# Fitting a nanobody to the strands and tail of an LTD domain

The site on this LTD domain-containing protein poses a problem of mixed chemistry. Its strands and C-terminal tail expose aliphatic and aromatic side chains, with charges of both signs close by. A binder has to cover the greasy surface without leaving polar groups buried and unpaired.

Target sequence: MRIIAALINPEGHDYGLESVTLLNTTPDSLDLDDWAIVDKNKKRAYLSGSIGAGETLRITLSGKDVQLSNKGGIITLLDRKGLKVDGVSYTKKEASRSGWTMVF

Starting nanobody: QVKLQQSGGGLVQPGGSLRLSCAASESIDGYVLMGWYRQAPGNQRELVATIVSKGRRLYADSVKGRFTISRDNAKNTVYLQMNNLEPGDTAVYYCNLLEFRGERPSPAYWGQGTQVTVSS

Folding the sequences together gives this model.
Amino acid sequence: MRIIAALINPEGHDYGLESVTLLNTTPDSLDLDDWAIVDKNKKRAYLSGSIGAGETLRITLSGKDVQLSNKGGIITLLDRKGLKVDGVSYTKKEASRSGWTMVF
Amino acid sequence: QVKLQQSGGGLVQPGGSLRLSCAASESIDGYVLMGWYRQAPGNQRELVATIVSKGRRLYADSVKGRFTISRDNAKNTVYLQMNNLEPGDTAVYYCNLLEFRGERPSPAYWGQGTQVTVSS
């Protein structure tokens, strides 16, 4: 599992429309129950559902827990045991364009 | 719009090597993700390797240490070097290209497929 993209500065309102796109790098379908996306402030958004082998999945963030800062930050992916699976960073410049999906 | 043309592949003995090529009809500098997938008969298509725009390379666990993805931006081409091939690597290999347009990912662009057969 890898973080490949994020929509950090959606058009209009920033929170509630942000998203993170995952890629399943394994040959197996993965159950995302209790997996989490973590922001730079260590807030967690818990995931659910599944992602098939080699598939991408767009995770829309509610904005109630995780908020992706437009001033730069990090995004971390934790498995169900709370272990870090992937982490990416972005700058304020990279996050500045409204409606632009950033890629890692 | 972009077209992906694959070349390479073929029949090889276990322990052998092959190099697959995937040439794009336009520049790959602006594309986000180029990858290789494979599909054996009766199986679902699986990821083999990807390279993302920031240069990060991602591999399936089954090919780590044996396969290497690379790109040549001047030739608009992505390569998969496959070493120490095993019978389980037998599949049709597809390259793909992903981009994001605004807030949503675009549909993936796929190459035509290249057969790789590893047989003693």

The structures and changes in binding described here are all predictions, not measurements. Numbering runs sequentially along each chain rather than by an antibody scheme. Every substitution is in the nanobody, and target residues are identified as such.

## CDR3 and CDR2 around the target's tail

Glu103 to Ala, in CDR3, leaves predicted binding essentially unchanged, so the starting design remains the current lead. The glutamate lies against target Leu7 and Gly99 and hydrogen-bonds to the backbone of target Glu11, close to that residue's like charge. Alanine sheds both the bond and the repulsion, which may cancel, and its backbone bonds to target Arg58.

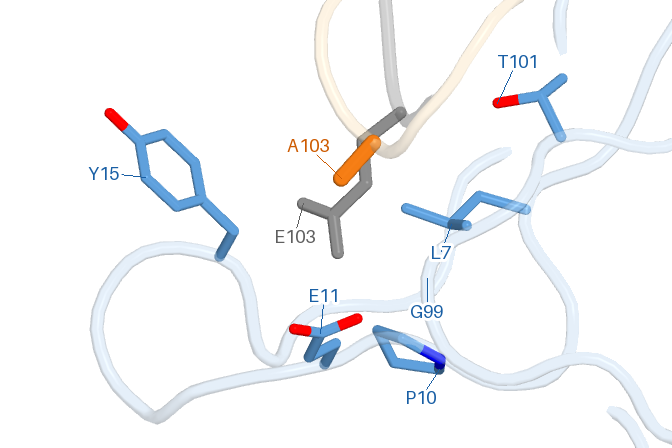
Glu103 to Ala near target Leu7, Glu11 and Gly99, with the old side chain gray, the new one orange and target residues blue. Throughout, dashed lines are the polar contacts of just the one model drawn; only those that persist from model to model count as bonds in the text.

Val52 to Thr with Phe100 to Leu gives a predicted gain and becomes the current lead. In CDR2, threonine keeps the contact with target Phe104 and adds target Val103. In CDR3, leucine has less reach than the ring, which spanned target Ile4, Ala5, Thr21, Thr101 and Val103, but its backbone bonds to target Thr101. Neither substitution can be credited alone.

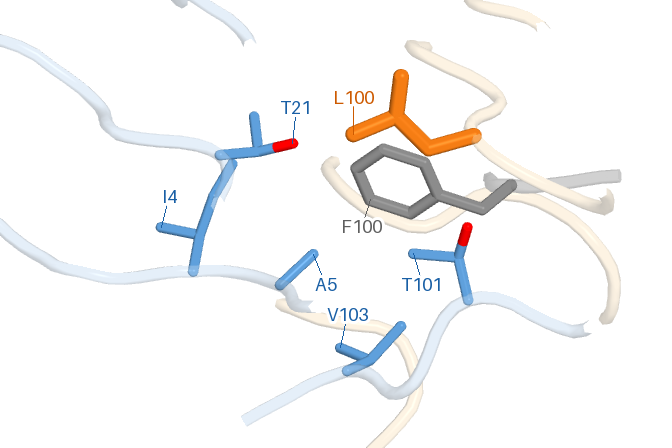
Phe100 to Leu among target Ile4, Ala5, Thr21, Thr101 and Val103.

Arg56 to Tyr is predicted to bind far more weakly, and the complex can no longer be modelled with confidence. This CDR2 arginine forms a salt bridge with target Asp86, hydrogen-bonds to the backbone of target Ile3 and rests against target Phe104. A neutral ring cannot form that ion pair, so the arginine is probably an anchor.

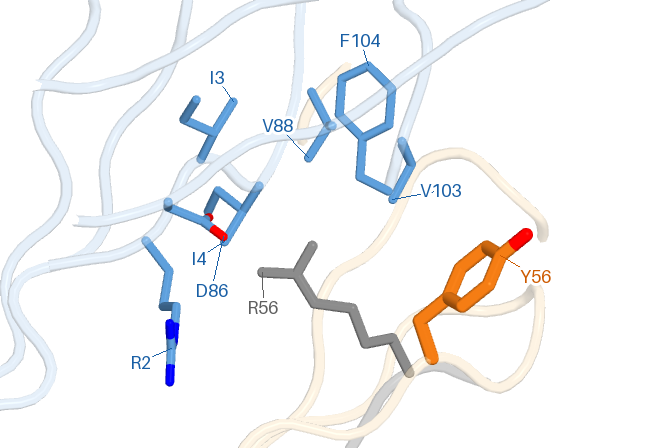
Arg56 to Tyr near target Ile3, Asp86 and Phe104.

## CDR1 and the edges of the site

With Tyr31 to Pro, the design comes out far ahead in the prediction and takes over as the current lead. The CDR1 tyrosine has no persistent contact, and proline only grazes target Thr101 and Val103, while framework Leu47 shifts from target Thr25 to target Leu23 and Gly54. These changes hardly explain the size of the effect; proline may hold the loop in a favorable shape.

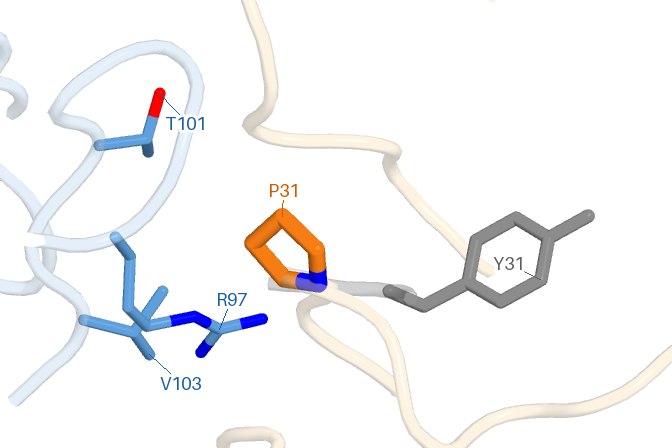
Tyr31 to Pro near target Thr101 and Val103, with the old binder laid onto the new pose.

Combining Lys54 to Val, Arg104 to Leu and Ser106 to Phe makes no clear difference to the prediction, and the lead stands. Valine in CDR2 gives up a salt bridge to target Glu94 but stays against target Val103 and Phe104. In CDR3, both leucine and phenylalanine settle against target Arg58, perhaps offsetting that loss.

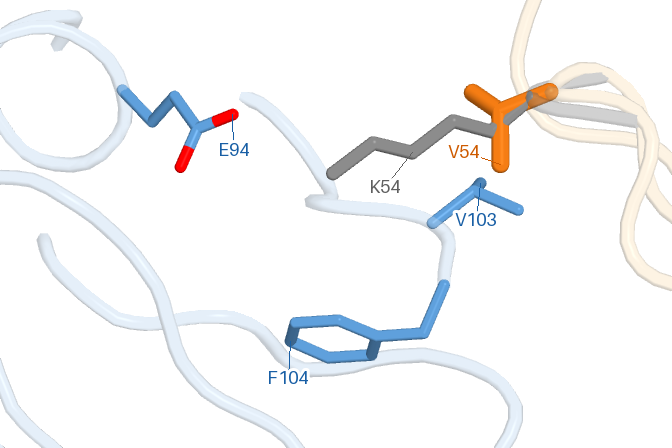
Lys54 to Val beside target Glu94, Val103 and Phe104.

## CDR3 around target Arg58

A variant carrying Gly102 to Pro, Glu103 to Ile and Ser106 to Phe is predicted to bind more tightly, and all three are carried forward. Proline trades glycine's backbone bond to target Thr101 for one to target His13, and fits against that histidine and target Leu7. Isoleucine retains the backbone bond to target Arg58, while phenylalanine covers target Thr21 and Arg58. The nanobody's Arg104 now pairs with target Asp14. The loop appears to have reseated, though each substitution's share is unknown.

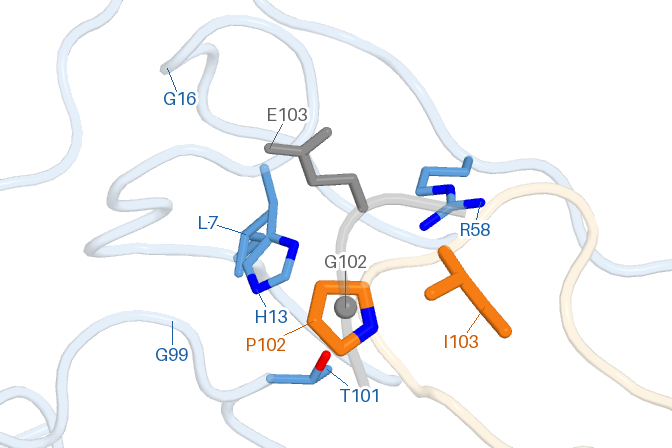
Gly102 to Pro and Glu103 to Ile near target Leu7, His13, Arg58 and Thr101.

## CDR1 and CDR2 beside the tail and strands

Asp29 to Ser, Gly30 to Glu and Lys54 to Val together bring a predicted loss. Position 29 makes no lasting contact, and position 30 only brushes target Trp100 either way. Valine loses target Glu94 and Met102, but it was tolerated in the earlier combination, so the cost may lie partly in replacing a flexible CDR1 glycine.

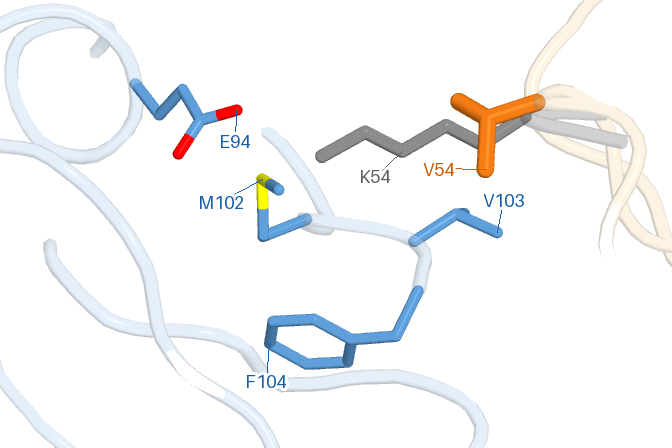
Lys54 to Val near target Glu94, Met102, Val103 and Phe104.

Asp29 to Ser, Val32 to Tyr and Leu58 to Ile come out level with the current lead in the prediction and are not kept. The two CDR1 residues merely skim target Trp100 and Val103. In CDR2, isoleucine exchanges leucine's contacts with target Arg2 and Thr25 for target Leu23, apparently an even trade.

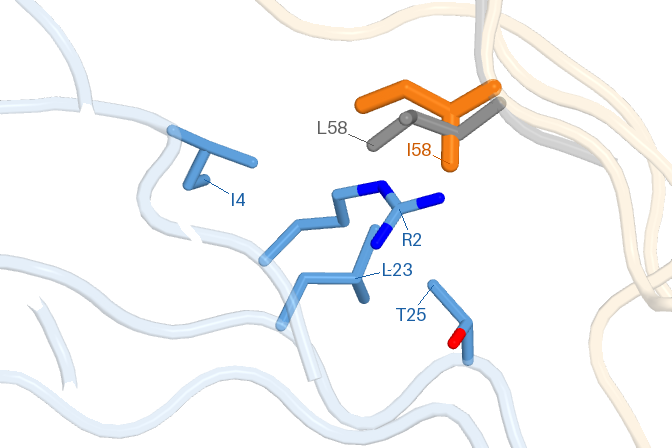
Leu58 to Ile near target Arg2, Leu23 and Thr25.

Val32 to Tyr on its own is also neutral in the prediction. Both side chains make only glancing contact with target Val103, so the larger ring seems to find little to bury.

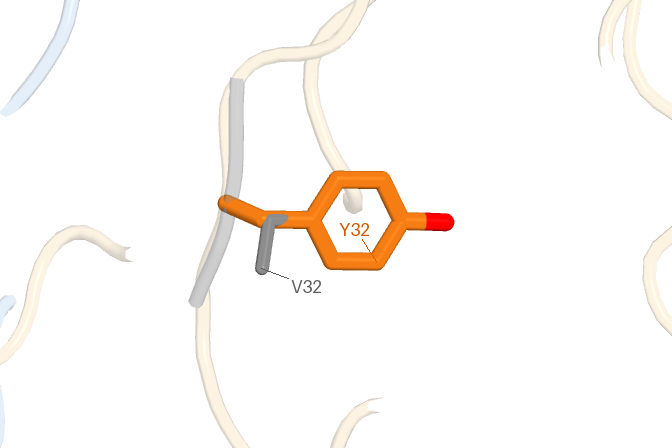
Val32 to Tyr, with no target residue close enough to be drawn.

## The CDR3 turn and the CDR1 loop

Pro102 to Leu comes out behind in the prediction. Leucine's backbone bonds to target Arg58, but the contacts with target Leu7 and His13 disappear, and the nanobody's Arg104 loses target Asp14, Arg58 and Thr60. Since both side chains are nonpolar, proline's contribution is probably the turn it imposes, which positions its neighbors.

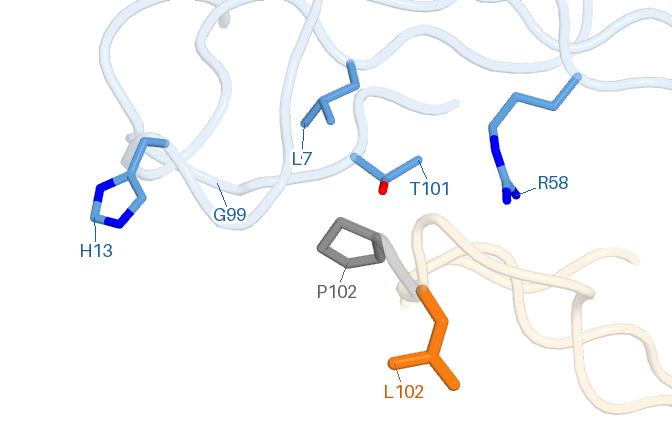
Pro102 to Leu near target Leu7, His13 and Arg58.

For Glu99 to Ile, predicted binding hardly moves, and the current lead stays. Neither side chain at this CDR3 position engages the target consistently, so the change from acidic to nonpolar has little to act on.

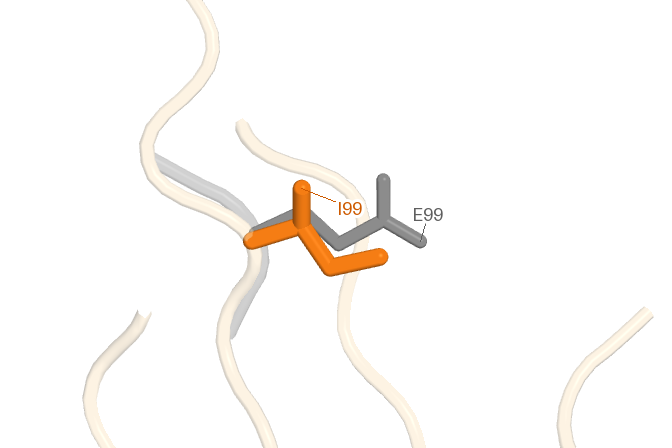
Glu99 to Ile, with no target residue close enough to be drawn.

Pro31 to Asp produces a large predicted loss. In the current lead, proline sits against target Trp100 and Thr101; aspartate contacts target Val103 instead, and the nanobody's Leu47 and Thr50 lose target Gly54 and Leu23, respectively. With tyrosine also much poorer here, the likely requirement is proline's compact, constrained ring.

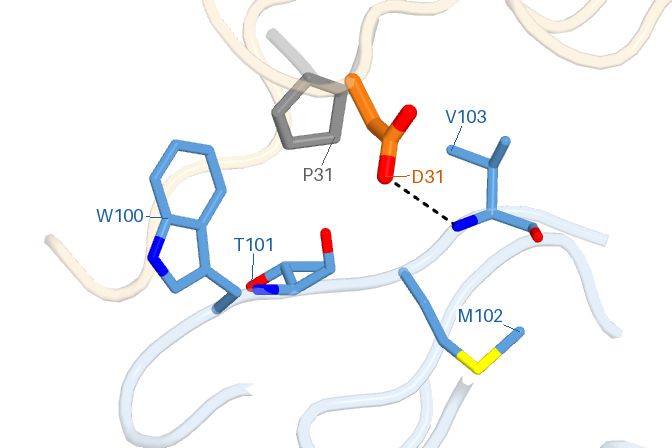
Pro31 to Asp beside target Trp100, Thr101 and Val103.

## The hydrophobic center and the flank of CDR3

Leu33 to Ile, Leu100 to Pro and Ile103 to Lys, taken together, fall far behind in the prediction. Isoleucine in CDR1 keeps target Ile4 but swaps target Leu23 for Val103. Proline leaves target Ile4 and loses the backbone bond to target Thr101. Lysine loses the backbone bond to target Arg58, possibly through charge repulsion. Any of the three could contribute.

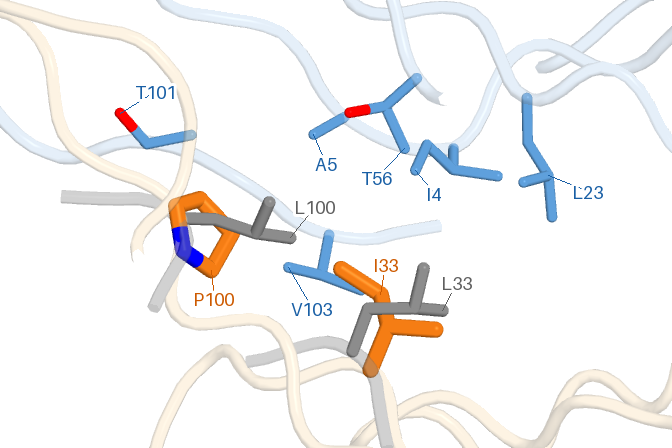
Leu100 to Pro and Leu33 to Ile near target Ile4, Leu23, Thr101 and Val103.

The pairing of Leu100 to Pro with Pro102 to Gly is predicted to bind much more weakly. Pro100 again lacks leucine's hold on target Ile4 and Thr101, lying against target Ala5 and Val103. Glycine abandons target Leu7 and His13 and bonds to target Thr101. Moving the proline two places earlier plausibly reshapes the turn, although neither substitution is isolated.

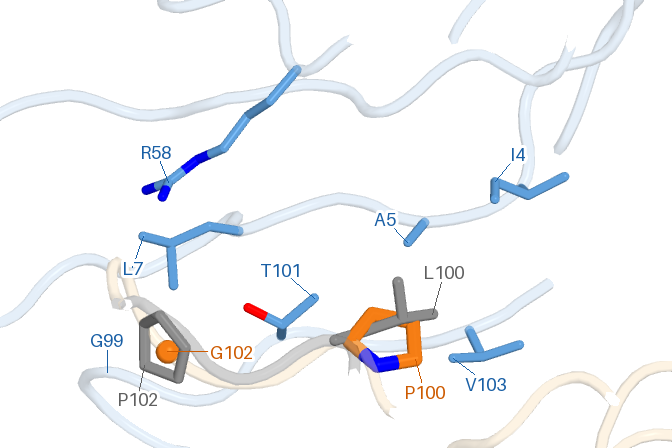
Pro102 to Gly and Leu100 to Pro near target Ile4, Ala5, Leu7 and Thr101.

Arg101 to Lys with Phe106 to His is a predicted loss. Position 101 is only marginally in contact either way. Histidine stays against target Arg58 but no longer covers target Thr21, and the nanobody's Arg104 loses target Arg58 and Thr60. The smaller, more polar ring may support this flank less well.

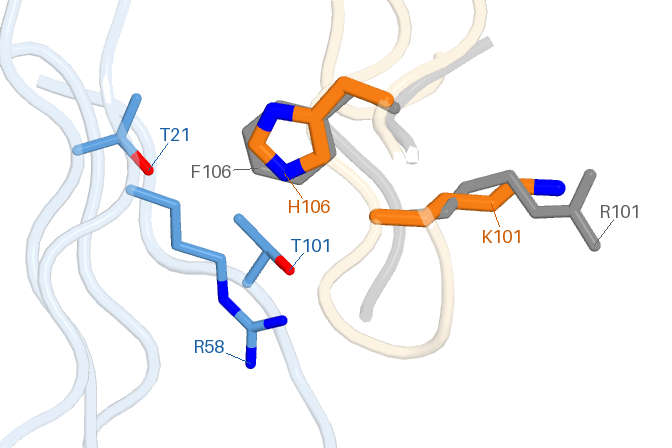
Phe106 to His and Arg101 to Lys near target Thr21, Arg58 and Thr101.

Ala108 to Ser has no appreciable predicted effect and is not adopted. This end of CDR3 makes no stable contact with or without the hydroxyl.

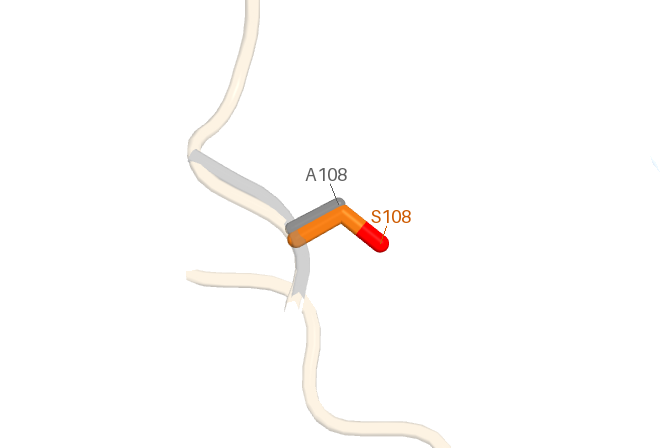
Ala108 to Ser, with no target residue close enough to be drawn.

## The rim of CDR2 and CDR3

Lys54 to Val with Arg104 to Leu ties with the current lead in the prediction, leaving it in place. The salt bridges to target Glu94 and Asp14 both go, while valine stays against target Val103 and Phe104, and leucine against target Arg58. Relief of the repulsion between the two arginines may compensate, or these ion pairs may simply be worth little.

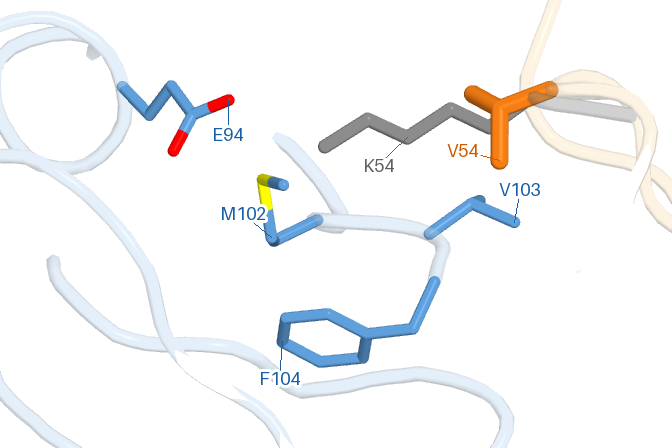
Lys54 to Val against target Glu94, Met102, Val103 and Phe104.

Ser53 to Met results in a large predicted loss. The CDR2 serine touches target Val103 only lightly, and methionine finds no regular partner. The nanobody's Leu47, Thr50 and Lys54 lose target Gly54, Leu23 and Val103, respectively. Direct contacts explain little here; the longer side chain may distort the loop.

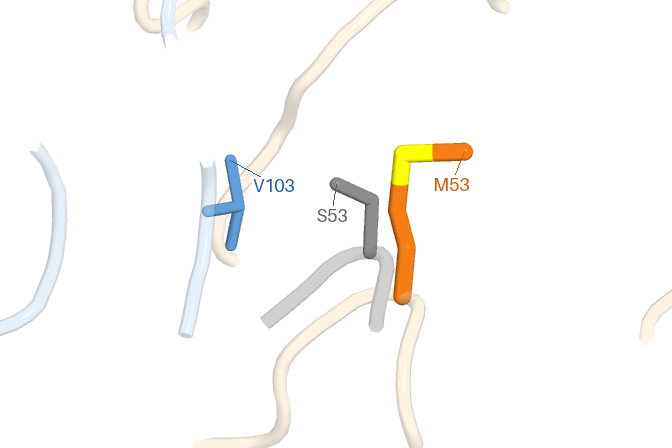
Ser53 to Met beside target Val103.

Gly30 to Glu, Ile103 to Thr and Phe106 to Asp are together predicted to bind more weakly. Glutamate remains at the fringe of target Trp100, and threonine loses the backbone bond to target Arg58. Despite its opposite charge, aspartate scarcely reaches that arginine, and it leaves target Thr21 uncovered. Lost packing is a plausible cause, but Glu30 also appeared in an earlier predicted loss.

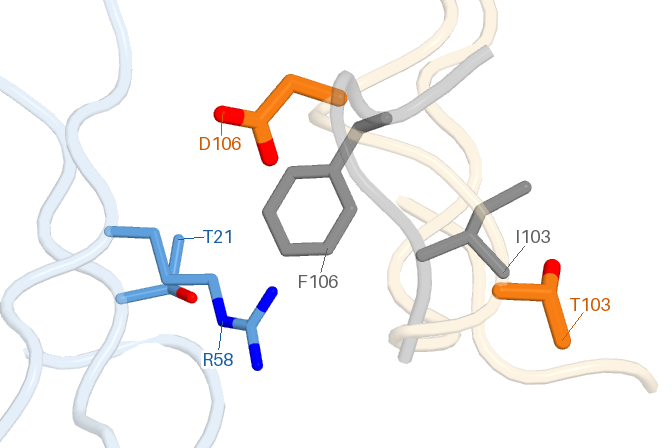
Phe106 to Asp and Ile103 to Thr near target Thr21 and Arg58.

## What this target wants from a binder

The best design carries Pro31, Thr52, Leu100, Pro102, Ile103 and Phe106. It is predicted to bind far more tightly than the starting nanobody, with a confidently modelled interface.

Final nanobody: QVKLQQSGGGLVQPGGSLRLSCAASESIDGPVLMGWYRQAPGNQRELVATITSKGRRLYADSVKGRFTISRDNAKNTVYLQMNNLEPGDTAVYYCNLLELRPIRPFPAYWGQGTQVTVSS

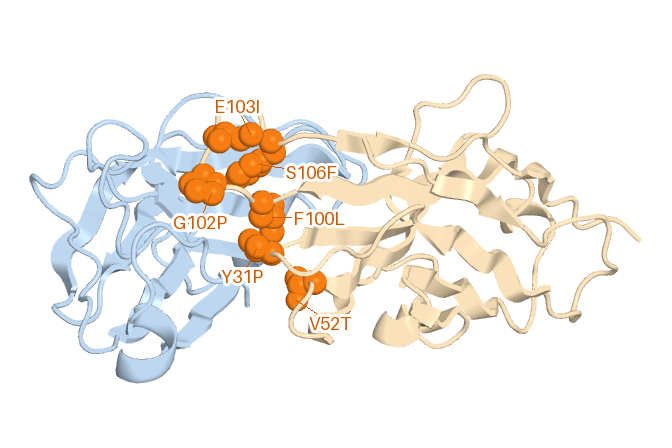
The final complex, with the target pale blue, the binder pale orange and side chains that differ from the start as orange spheres.

The predictions favor a nonpolar center with a polar anchor. The nanobody's Leu33, Leu47 and Leu100 cover target Ile4 and Leu23, Thr52 meets target Val103 and Phe104, and Arg56 pairs with target Asp86. Loop shape seems equally important, with proline preferred at 31 and 102 and the small serine at 53. With less certainty, since they change only in combinations, they favor isoleucine at 103 and phenylalanine at 106, alongside target Arg58.

They argue against replacing Arg56 or either proline, or enlarging position 53. Proline at 100, glutamate at 30 and polar residues at 106 appear only in predicted losses, though always with other substitutions. The salt bridges from 54 and 104 look dispensable when removed together, and the substitutions tried at 32, 99 and 108 make little predicted difference.